# Reading a minibinder interface on a HIT family protein

The target, a histidine triad (HIT) family protein: MFARADCVFCAIEAGDAPAKIVARWLDAIAFTPLNPVTPGHTLVIPRVHVPDAVTDPAVTAATMHRAAGFAHEAFDHCNLITSVGEPATQTVFHLHIHVVPRTAGDGLLLPWTPQHAARYLTQD

The starting 64-residue minibinder: NPSFSSREEMKAILVAAMKAFAEYLKENGDGEDIDYLDTEEFKQFLIENFGLSEEEADLLLNIY

Backbone model:
């Protein structure tokens, strides 16, 4: 019902587009983004097409359950991130959760990273 | 040389190119390659088969 012909993530789920698949579940799949920001960067998506994390909270909860389980087994430290809307940098309007592995000094920024870094520099 | 007039055009081209690349892989592999994506191979496929510049191909590769 909710598969979209114009959605690249629906095409991946259907087997119509290639992806580096790293996990499959009854209700979700995980694959590597086209341009990973760090080794192990993974996208977890529901098999059903919902546009974002706020449209169908039950689907979001099920997808986050899979992402958290995957991250628990795969990485000691990570961010779990989903963005809603173009101003939040969402480009594909099929719910996806970024699992972004983290290590000390990796240089990856969060919204608060510059603010916290400036605070430490001024606290000599 | 295609130039992108919108983000929606970029997404549409990406979907079409990914589907075309899946067919290419099926014809030139054993059918298991669709669960793997070599992004450098896909980038070259975009340039050669969709007439994209390297810069345009990089824009598509940054969609997700």
């Amino acid at each position: 019902m909710f598969a979209r012909a114009d959605c690249v993530f629906c095409a991946i789920e259907a087997g119509d587009a290639p992806a580096k698949i790293v996990a499959r579940w009854l209700d979700a799949i995980a694959f590597t983004p086209l341009n990973p920001v760090t080794p192990g960067h993974t996208l977890v998506i529901p098999r059903v097409h919902v546009p974002d994390a706020v449209t169908d909270p039950a689907v979001t909860a099920a997808t986050m359950h899979r992402a958290a389980g995957f991250a628990h087994e795969a990485f000691d430290h990570c961010n779990l991130i989903t963005s809603v809307g173009e101003p939040a940098t969402q480009t594909v309007f099929h719910l996806h959760i970024h699992v972004v592995p983290r290590t000390a000094g990796d240089g990856l920024l969060l919204p608060w990273t510059p603010q916290h870094a400036a605070r430490y520099l001024t606290q000599d | 040389n295609p130039s992108f007039s919108s983000r929606e055009e970029m997404k549409a081209i990406l979907v079409a190119a990914m589907k075309a690349f899946a067919e290419y892989l099926k014809e030139n592999g054993d059918g298991e390659d669709i669960d793997y994506l070599d992004t450098e191979e896909f980038k070259q496929f975009l340039i050669e088969n969709f007439g994209l510049s390297e810069e345009e191909a990089d824009l598509l590769l940054n969609i997700y």

The target site includes nonpolar side chains such as Val8, Phe9, Leu34 and Val92, a loop running from Gly15 to Ile21, and polar groups at Arg24, Asn35 and Thr91. All structures and binding changes here are computed predictions, not experimental observations. Each step mutates the parent, the best design so far.

## Asp35→Glu

Q: Binder loop residue Asp35 forms a salt bridge with target Arg24 and meets Ile21 through packing and a backbone hydrogen bond. Is the binder worse than its parent after Asp35→Glu?

A: No, it is predicted to bind about the same, and the parent stays. Glutamate loses the backbone bond but keeps the packing and salt bridge, which may be enough.

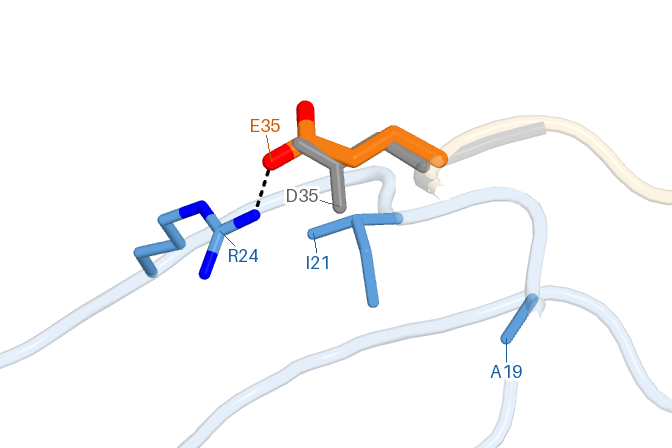
Asp35→Glu, with the old side chain gray, the new one orange, and target Ala19, Ile21 and Arg24 blue. Each close-up shows one of several predicted models, with close polar atoms joined by dashes; the text counts only contacts that most of the models share.

## Phe21→Leu/Asp35→Leu

Q: Phe21, in the binder's first helix, rests on target Pro18, while Asp35 pairs with target Arg24. Is Phe21→Leu/Asp35→Leu a gain-of-binding variant?

A: No, predicted binding falls steeply, and no reliable bound arrangement emerges. Leucine can replace neither an aromatic ring nor a charge, so either mutation could be responsible.

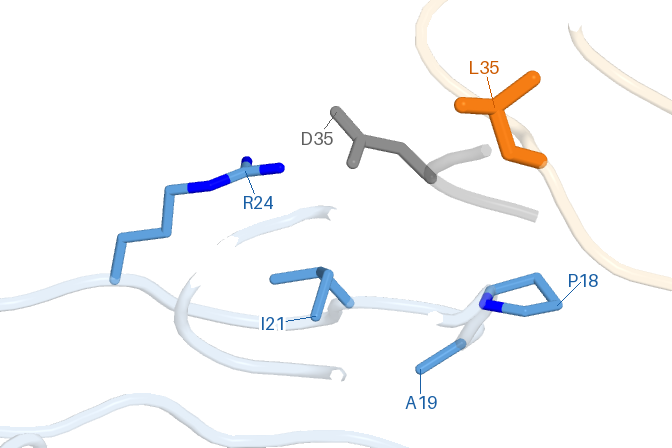
Asp35→Leu beside target Pro18, Ala19, Ile21 and Arg24.

## Tyr64→Leu

Q: The binder's terminal Tyr64 nestles among target Val8, Phe9, Phe31, Pro33, Leu34, Leu43 and Val92, with backbone hydrogen bonds to Leu34 and Asn35. Would Tyr64→Leu tighten or loosen the grip?

A: Loosen it greatly, the prediction says, leaving the binder's placement uncertain. Leucine is hydrophobic too, but probably too small to fill this pocket as the ring does.

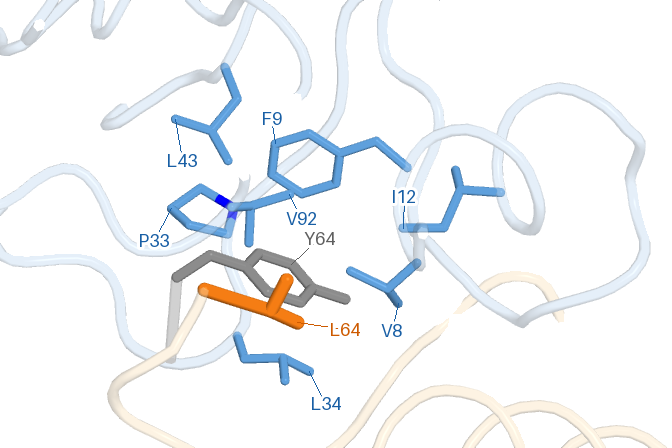
Tyr64→Leu among target Val8, Phe9, Leu34, Leu43 and Val92.

## Leu61→Ala/Tyr64→Ile

Q: Leu61, in the binder's third helix, leans on target Leu34, which also borders the binder's Tyr64. Does Leu61→Ala/Tyr64→Ile damage binding?

A: It does; modelled binding suffers badly. Ala61 only grazes the target, and Ile64 packs against just target Val8 and Leu34. New contacts elsewhere apparently cannot repay the lost packing, though the two mutations' shares are unknown.

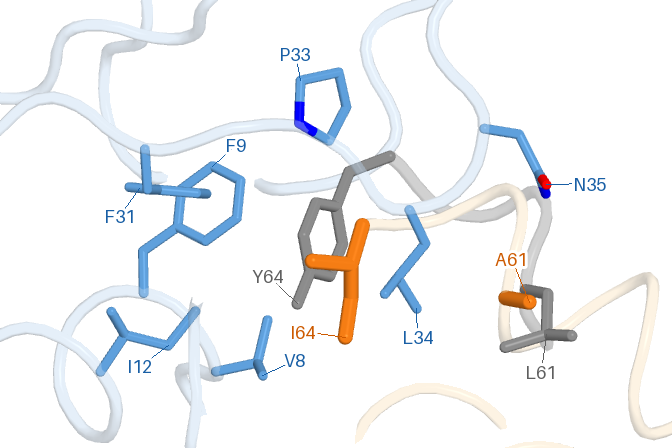
Leu61→Ala/Tyr64→Ile with target Val8, Phe9, Phe31, Leu34 and Asn35.

## Leu37→Lys/Tyr64→Phe

Q: Binder loop residue Leu37 lies against target Pro18 and Ala19, and the binder's Tyr64 fills the nonpolar pocket. How does Leu37→Lys/Tyr64→Phe affect the favourability of binding?

A: Computed favourability goes far down, with no dependable structure for the complex. A charge on a nonpolar patch is a plausible cause, but losing the tyrosine hydroxyl could also matter.

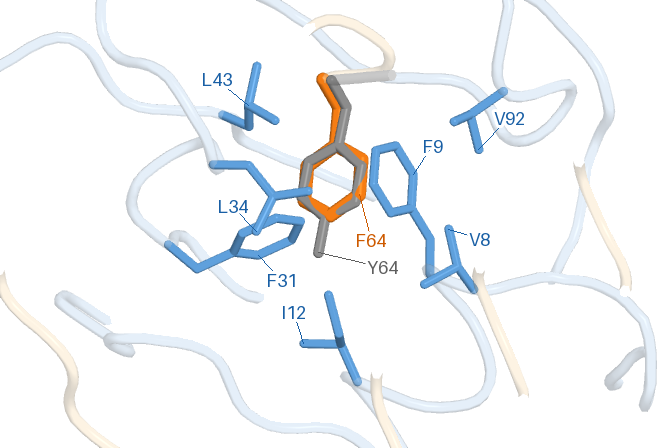
Tyr64→Phe among target Val8, Phe9, Phe31, Leu43 and Val92.

## Leu37→Trp

Q: Here only the binder's Leu37 changes, at its contact with target Pro18 and Ala19. True or false: Leu37→Trp would cost some binding.

A: True, much of the predicted binding is lost, and the binder cannot be placed with confidence. Tryptophan is largely nonpolar, so its bulk is the likelier problem.

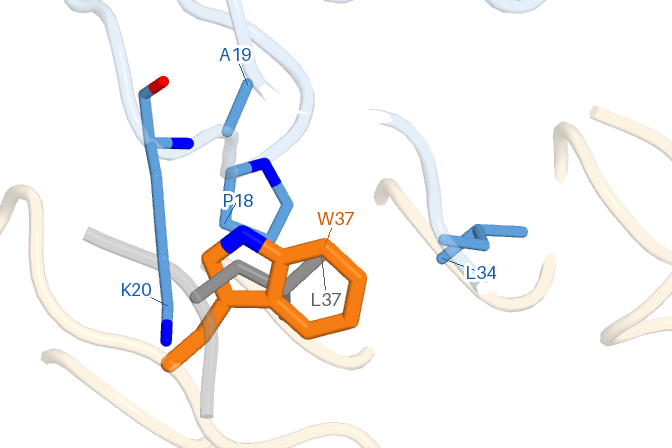
Leu37→Trp near target Pro18, Ala19, Lys20 and Leu34.

## Val15→Leu

Q: Val15, in the binder's first helix, touches target Cys7 and Val8. Does Val15→Leu make a worse binder than the parent?

A: No, it is predicted to bind better, and it becomes the parent. Leu15 packs against target Asp6 and Val8. Binder Arg7 now reaches target Thr91, and binder Thr39 bonds to the backbone of target Leu34, although binder Tyr64 loses its bond there. The longer side chain may seat the helix more favourably.

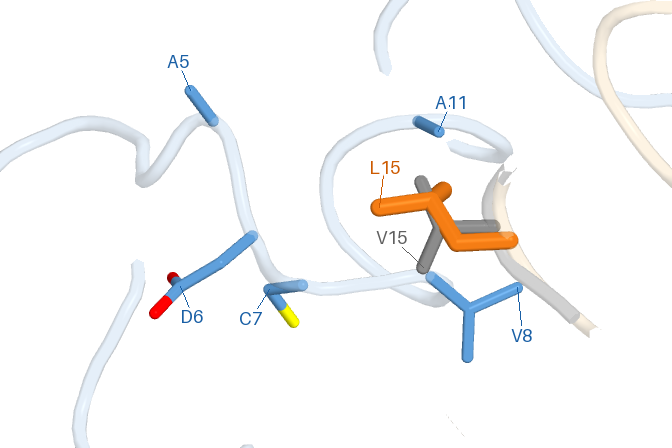
Val15→Leu beside target Asp6, Cys7 and Val8.

## Leu25→Lys/Phe42→Tyr

Q: Leu25, in the binder's first helix, contacts target Pro18, and Phe42, in its second, brushes target Leu34. Should Leu25→Lys/Phe42→Tyr count as a gain of binding?

A: No, it loses heavily in the prediction. Neither new residue keeps a stable hold on the target. Both add polarity near nonpolar surface, which may hurt, but their effects cannot be separated.

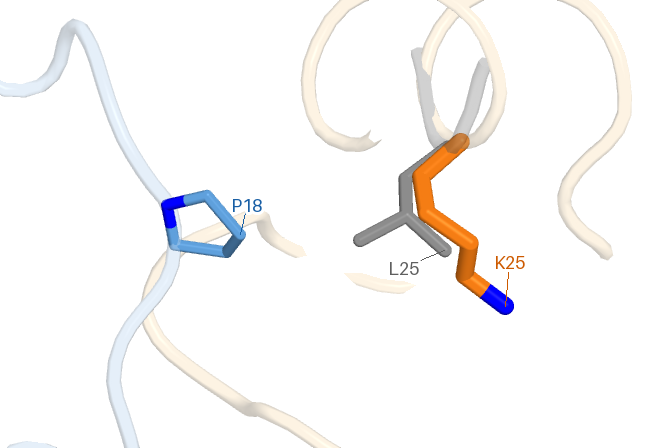
Leu25→Lys with target Pro18.

## Leu25→Tyr

Q: The binder's Leu25, still resting on target Pro18, now changes alone. Would Leu25→Tyr tighten or loosen the grip?

A: It is expected to loosen it. Tyrosine makes no lasting target contact, just as lysine makes none. Leucine's compact, nonpolar shape probably fits this spot better.

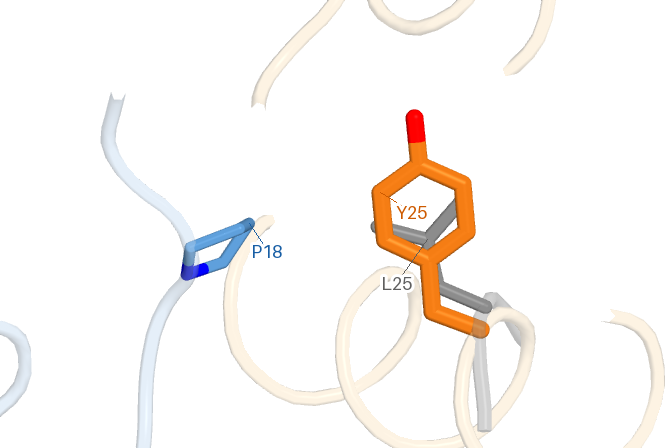
Leu25→Tyr with target Pro18.

## Lys19→Ala/Leu61→Trp

Q: Lys19, in the binder's first helix, skims target Ala5, Ala11 and Asp16, while binder Leu61 sits against target Leu34. Does Lys19→Ala/Leu61→Trp harm binding?

A: It does, severely, according to the calculation, which finds no trustworthy bound position. Tryptophan may crowd the interface, or removing lysine may sacrifice an attraction to target Asp16.

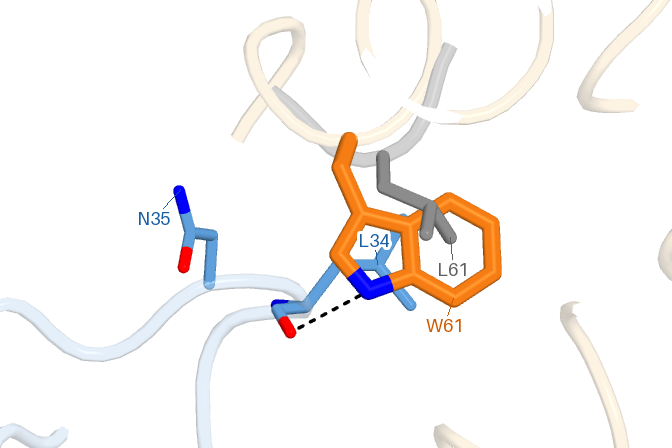
Leu61→Trp beside target Leu34 and Asn35.

## Arg7→Lys/Ile63→Met

Q: Arg7, in the binder's first helix, lies against target Thr91, to which Ile63, in its third, makes a backbone hydrogen bond. What does Arg7→Lys/Ile63→Met do to the favourability of binding?

A: It goes down in the model. Met63 keeps the bond, but Lys7 leaves target Thr91 and only grazes Glu86. That lost packing may contribute, although contacts also shift elsewhere and neither mutation is tested alone.

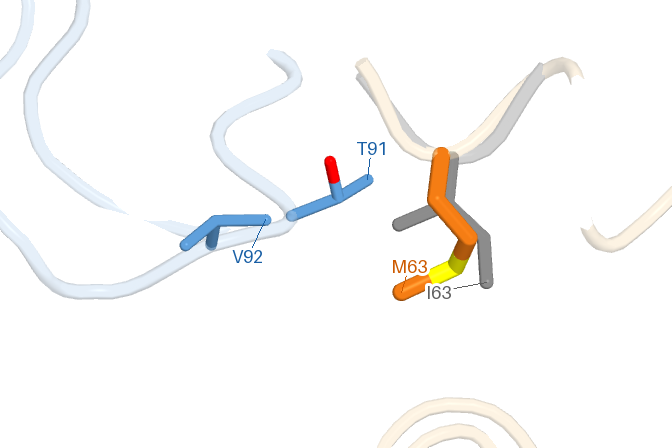
Ile63→Met near target Thr91 and Val92.

## Asn62→Asp

Q: Asn62, in the binder's third helix, hydrogen-bonds to target Asn35. True or false: Asn62→Asp would sacrifice some binding.

A: False; predicted binding is about level, and the parent stays. Aspartate has nearly the same shape and still bonds to target Asn35, which likely explains the tolerance.

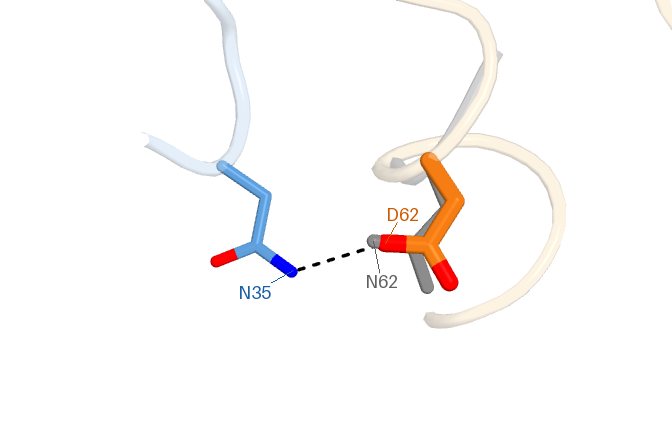
Asn62→Asp with target Asn35.

## Ala22→Glu

Q: Ala22, in the binder's first helix, makes light contact with target Asp16, Ala17 and Pro18. Is the binder worse after Ala22→Glu?

A: Yes, it is predicted to bind worse. Glutamate packs against target Ala17 and Pro18 and bonds to the Ala17 backbone. However, binder Ile34 loses its packing on target Pro18 and its backbone bond to Ala19, so the larger residue seems to displace something more useful.

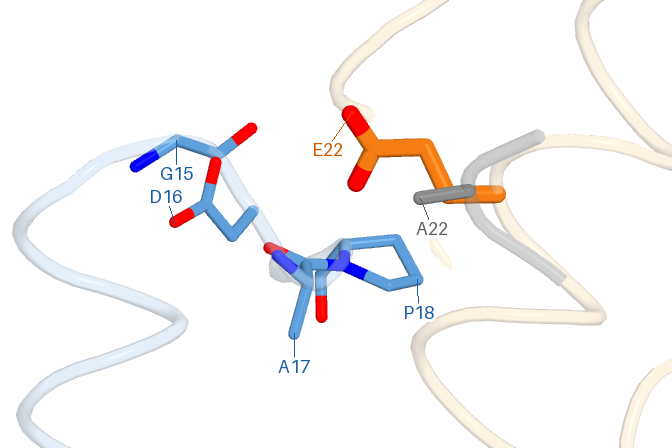
Ala22→Glu beside target Asp16, Ala17 and Pro18.

## Ile34→Pro/Leu61→His

Q: Binder loop residue Ile34 touches target Gly15 and Pro18 and shares a backbone bond with Ala19; binder Leu61 touches target Leu34. Is Ile34→Pro/Leu61→His a gain-of-binding variant?

A: No, the computed effect is about neutral, and the parent stays. Pro34 loses the bond and most packing, while His61 still meets target Leu34. Gains elsewhere, including binder Tyr64 against target Ile12, may compensate.

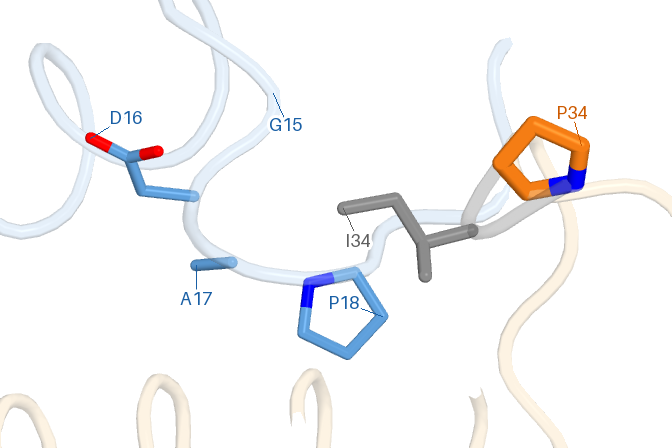
Ile34→Pro near target Gly15, Ala17 and Pro18.

## Leu15→Met

Q: The binder's Leu15 sits against target Asp6 and Val8. Would Leu15→Met tighten or loosen the grip?

A: Loosen it, by prediction. Methionine keeps both partners and adds target Cys7 and Ala11, so the contacts alone do not explain the loss. Perhaps its flexible chain costs more to hold still.

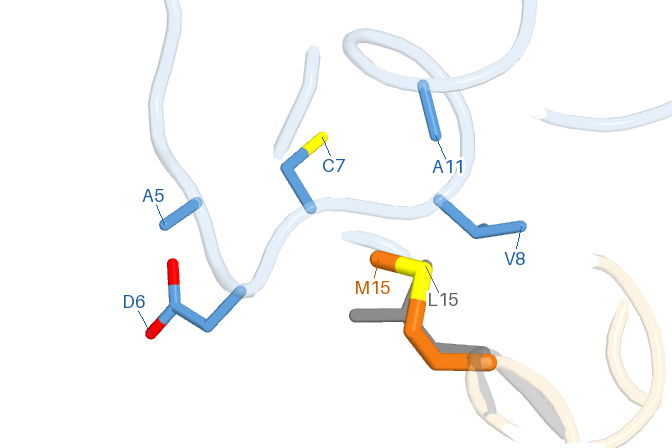
Leu15→Met with target Asp6, Cys7, Val8 and Ala11.

## Ile34→Val

Q: The binder's Ile34 meets target Gly15 and Pro18 through packing and Ala19 through its backbone. Does Ile34→Val damage binding?

A: It doesn't; modelled binding is stable, and the parent is kept. Valine gives up the packing but retains the backbone bond, suggesting that isoleucine's extra carbon contributes little here.

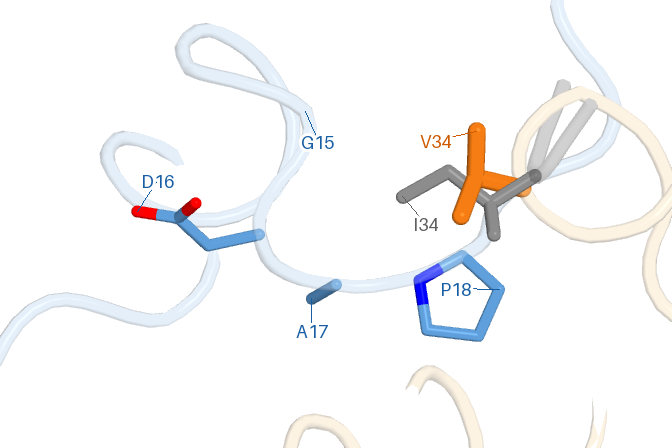
Ile34→Val near target Gly15, Ala17 and Pro18.

## Tyr36→Asn/Asn62→Ser

Q: Binder loop residue Tyr36 pairs its backbone with target Ala19, and binder Asn62 bonds to target Asn35. How does Tyr36→Asn/Asn62→Ser affect the favourability of binding?

A: Predicted favourability rises sharply, and this becomes the parent. Asn36 keeps the backbone bond, while Ser62 scarcely reaches target Asn35. Binder Leu37 gains a backbone bond to target Ala19, and binder Met18 and Thr39 settle against target Leu34. The loop may now lie better along the target, though this step alone cannot credit either mutation.

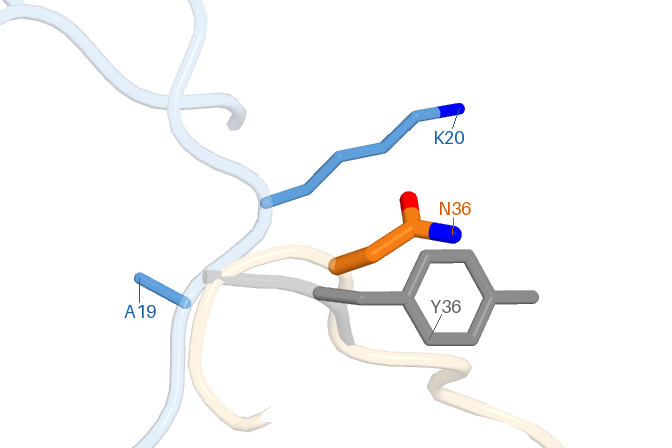
Tyr36→Asn beside target Ala19 and Lys20.

## Ile34→Val/Asn36→Tyr

Q: Binder Ile34 now rests on target Ala17 and Pro18, and both it and binder Asn36 make backbone bonds to target Ala19. True or false: Ile34→Val/Asn36→Tyr would cost some binding.

A: True, predicted binding drops, so the parent stays. Both bonds survive, but binder Leu37 loses its bond to target Ala19, and binder Thr39 its packing on target Leu34. Since Ile34→Val alone is neutral in the previous parent, tyrosine is the likelier cause, implying that Asn36 helps the loop fit.

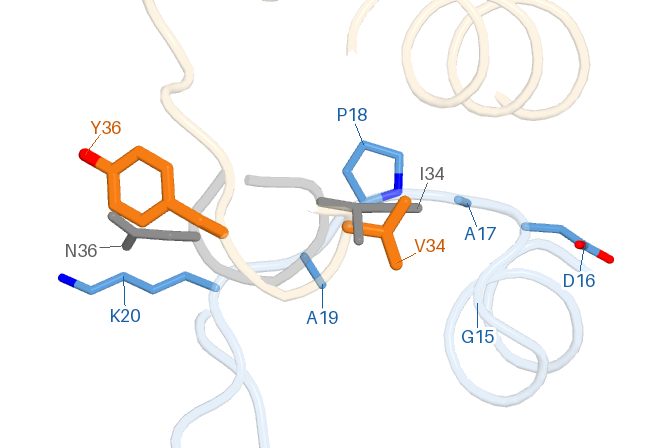
Ile34→Val/Asn36→Tyr with target Ala17, Pro18, Ala19 and Lys20.

## What this target wants

The best design carries Val15→Leu/Tyr36→Asn/Asn62→Ser and is predicted to bind far better than the starting design, with a confidently modelled interface.

Its sequence: NPSFSSREEMKAILLAAMKAFAEYLKENGDGEDIDNLDTEEFKQFLIENFGLSEEEADLLLSIY

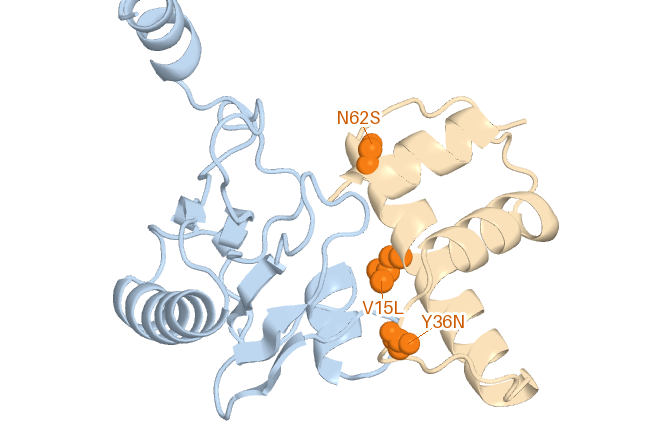
The whole final complex, with the target pale blue, the binder pale orange, and side chains that differ from the start as orange spheres.

The predictions favour tyrosine at binder position 64, filling the target pocket around Val8, Phe9, Phe31 and Val92. They also favour leucine at binder position 15, over valine or methionine, against target Asp6 and Val8. Binder Leu14, Met18, Thr39 and Leu61 surround target Leu34, while binder Lys11 holds target Thr91.

The binder loop from 34 to 37 supplies backbone hydrogen bonds to target Ala19 and Ile21. Here the predictions favour an acidic residue at 35 facing target Arg24, probably asparagine over tyrosine at 36, and leucine at 37. Binder positions 34 and 62 appear more forgiving.

The changes to avoid in the binder, on these predictions, are shrinking Tyr64 to leucine, enlarging Leu37 to tryptophan, and putting glutamate at 22 or tyrosine at 25, even though Leu25 no longer packs against target Pro18 in the best design. Lysine at 25 or 37 and tryptophan at 61 are suspect, but appear only alongside other mutations. Overall, the predictions favour side chains that fit the nonpolar patches while leaving the two backbones free to pair.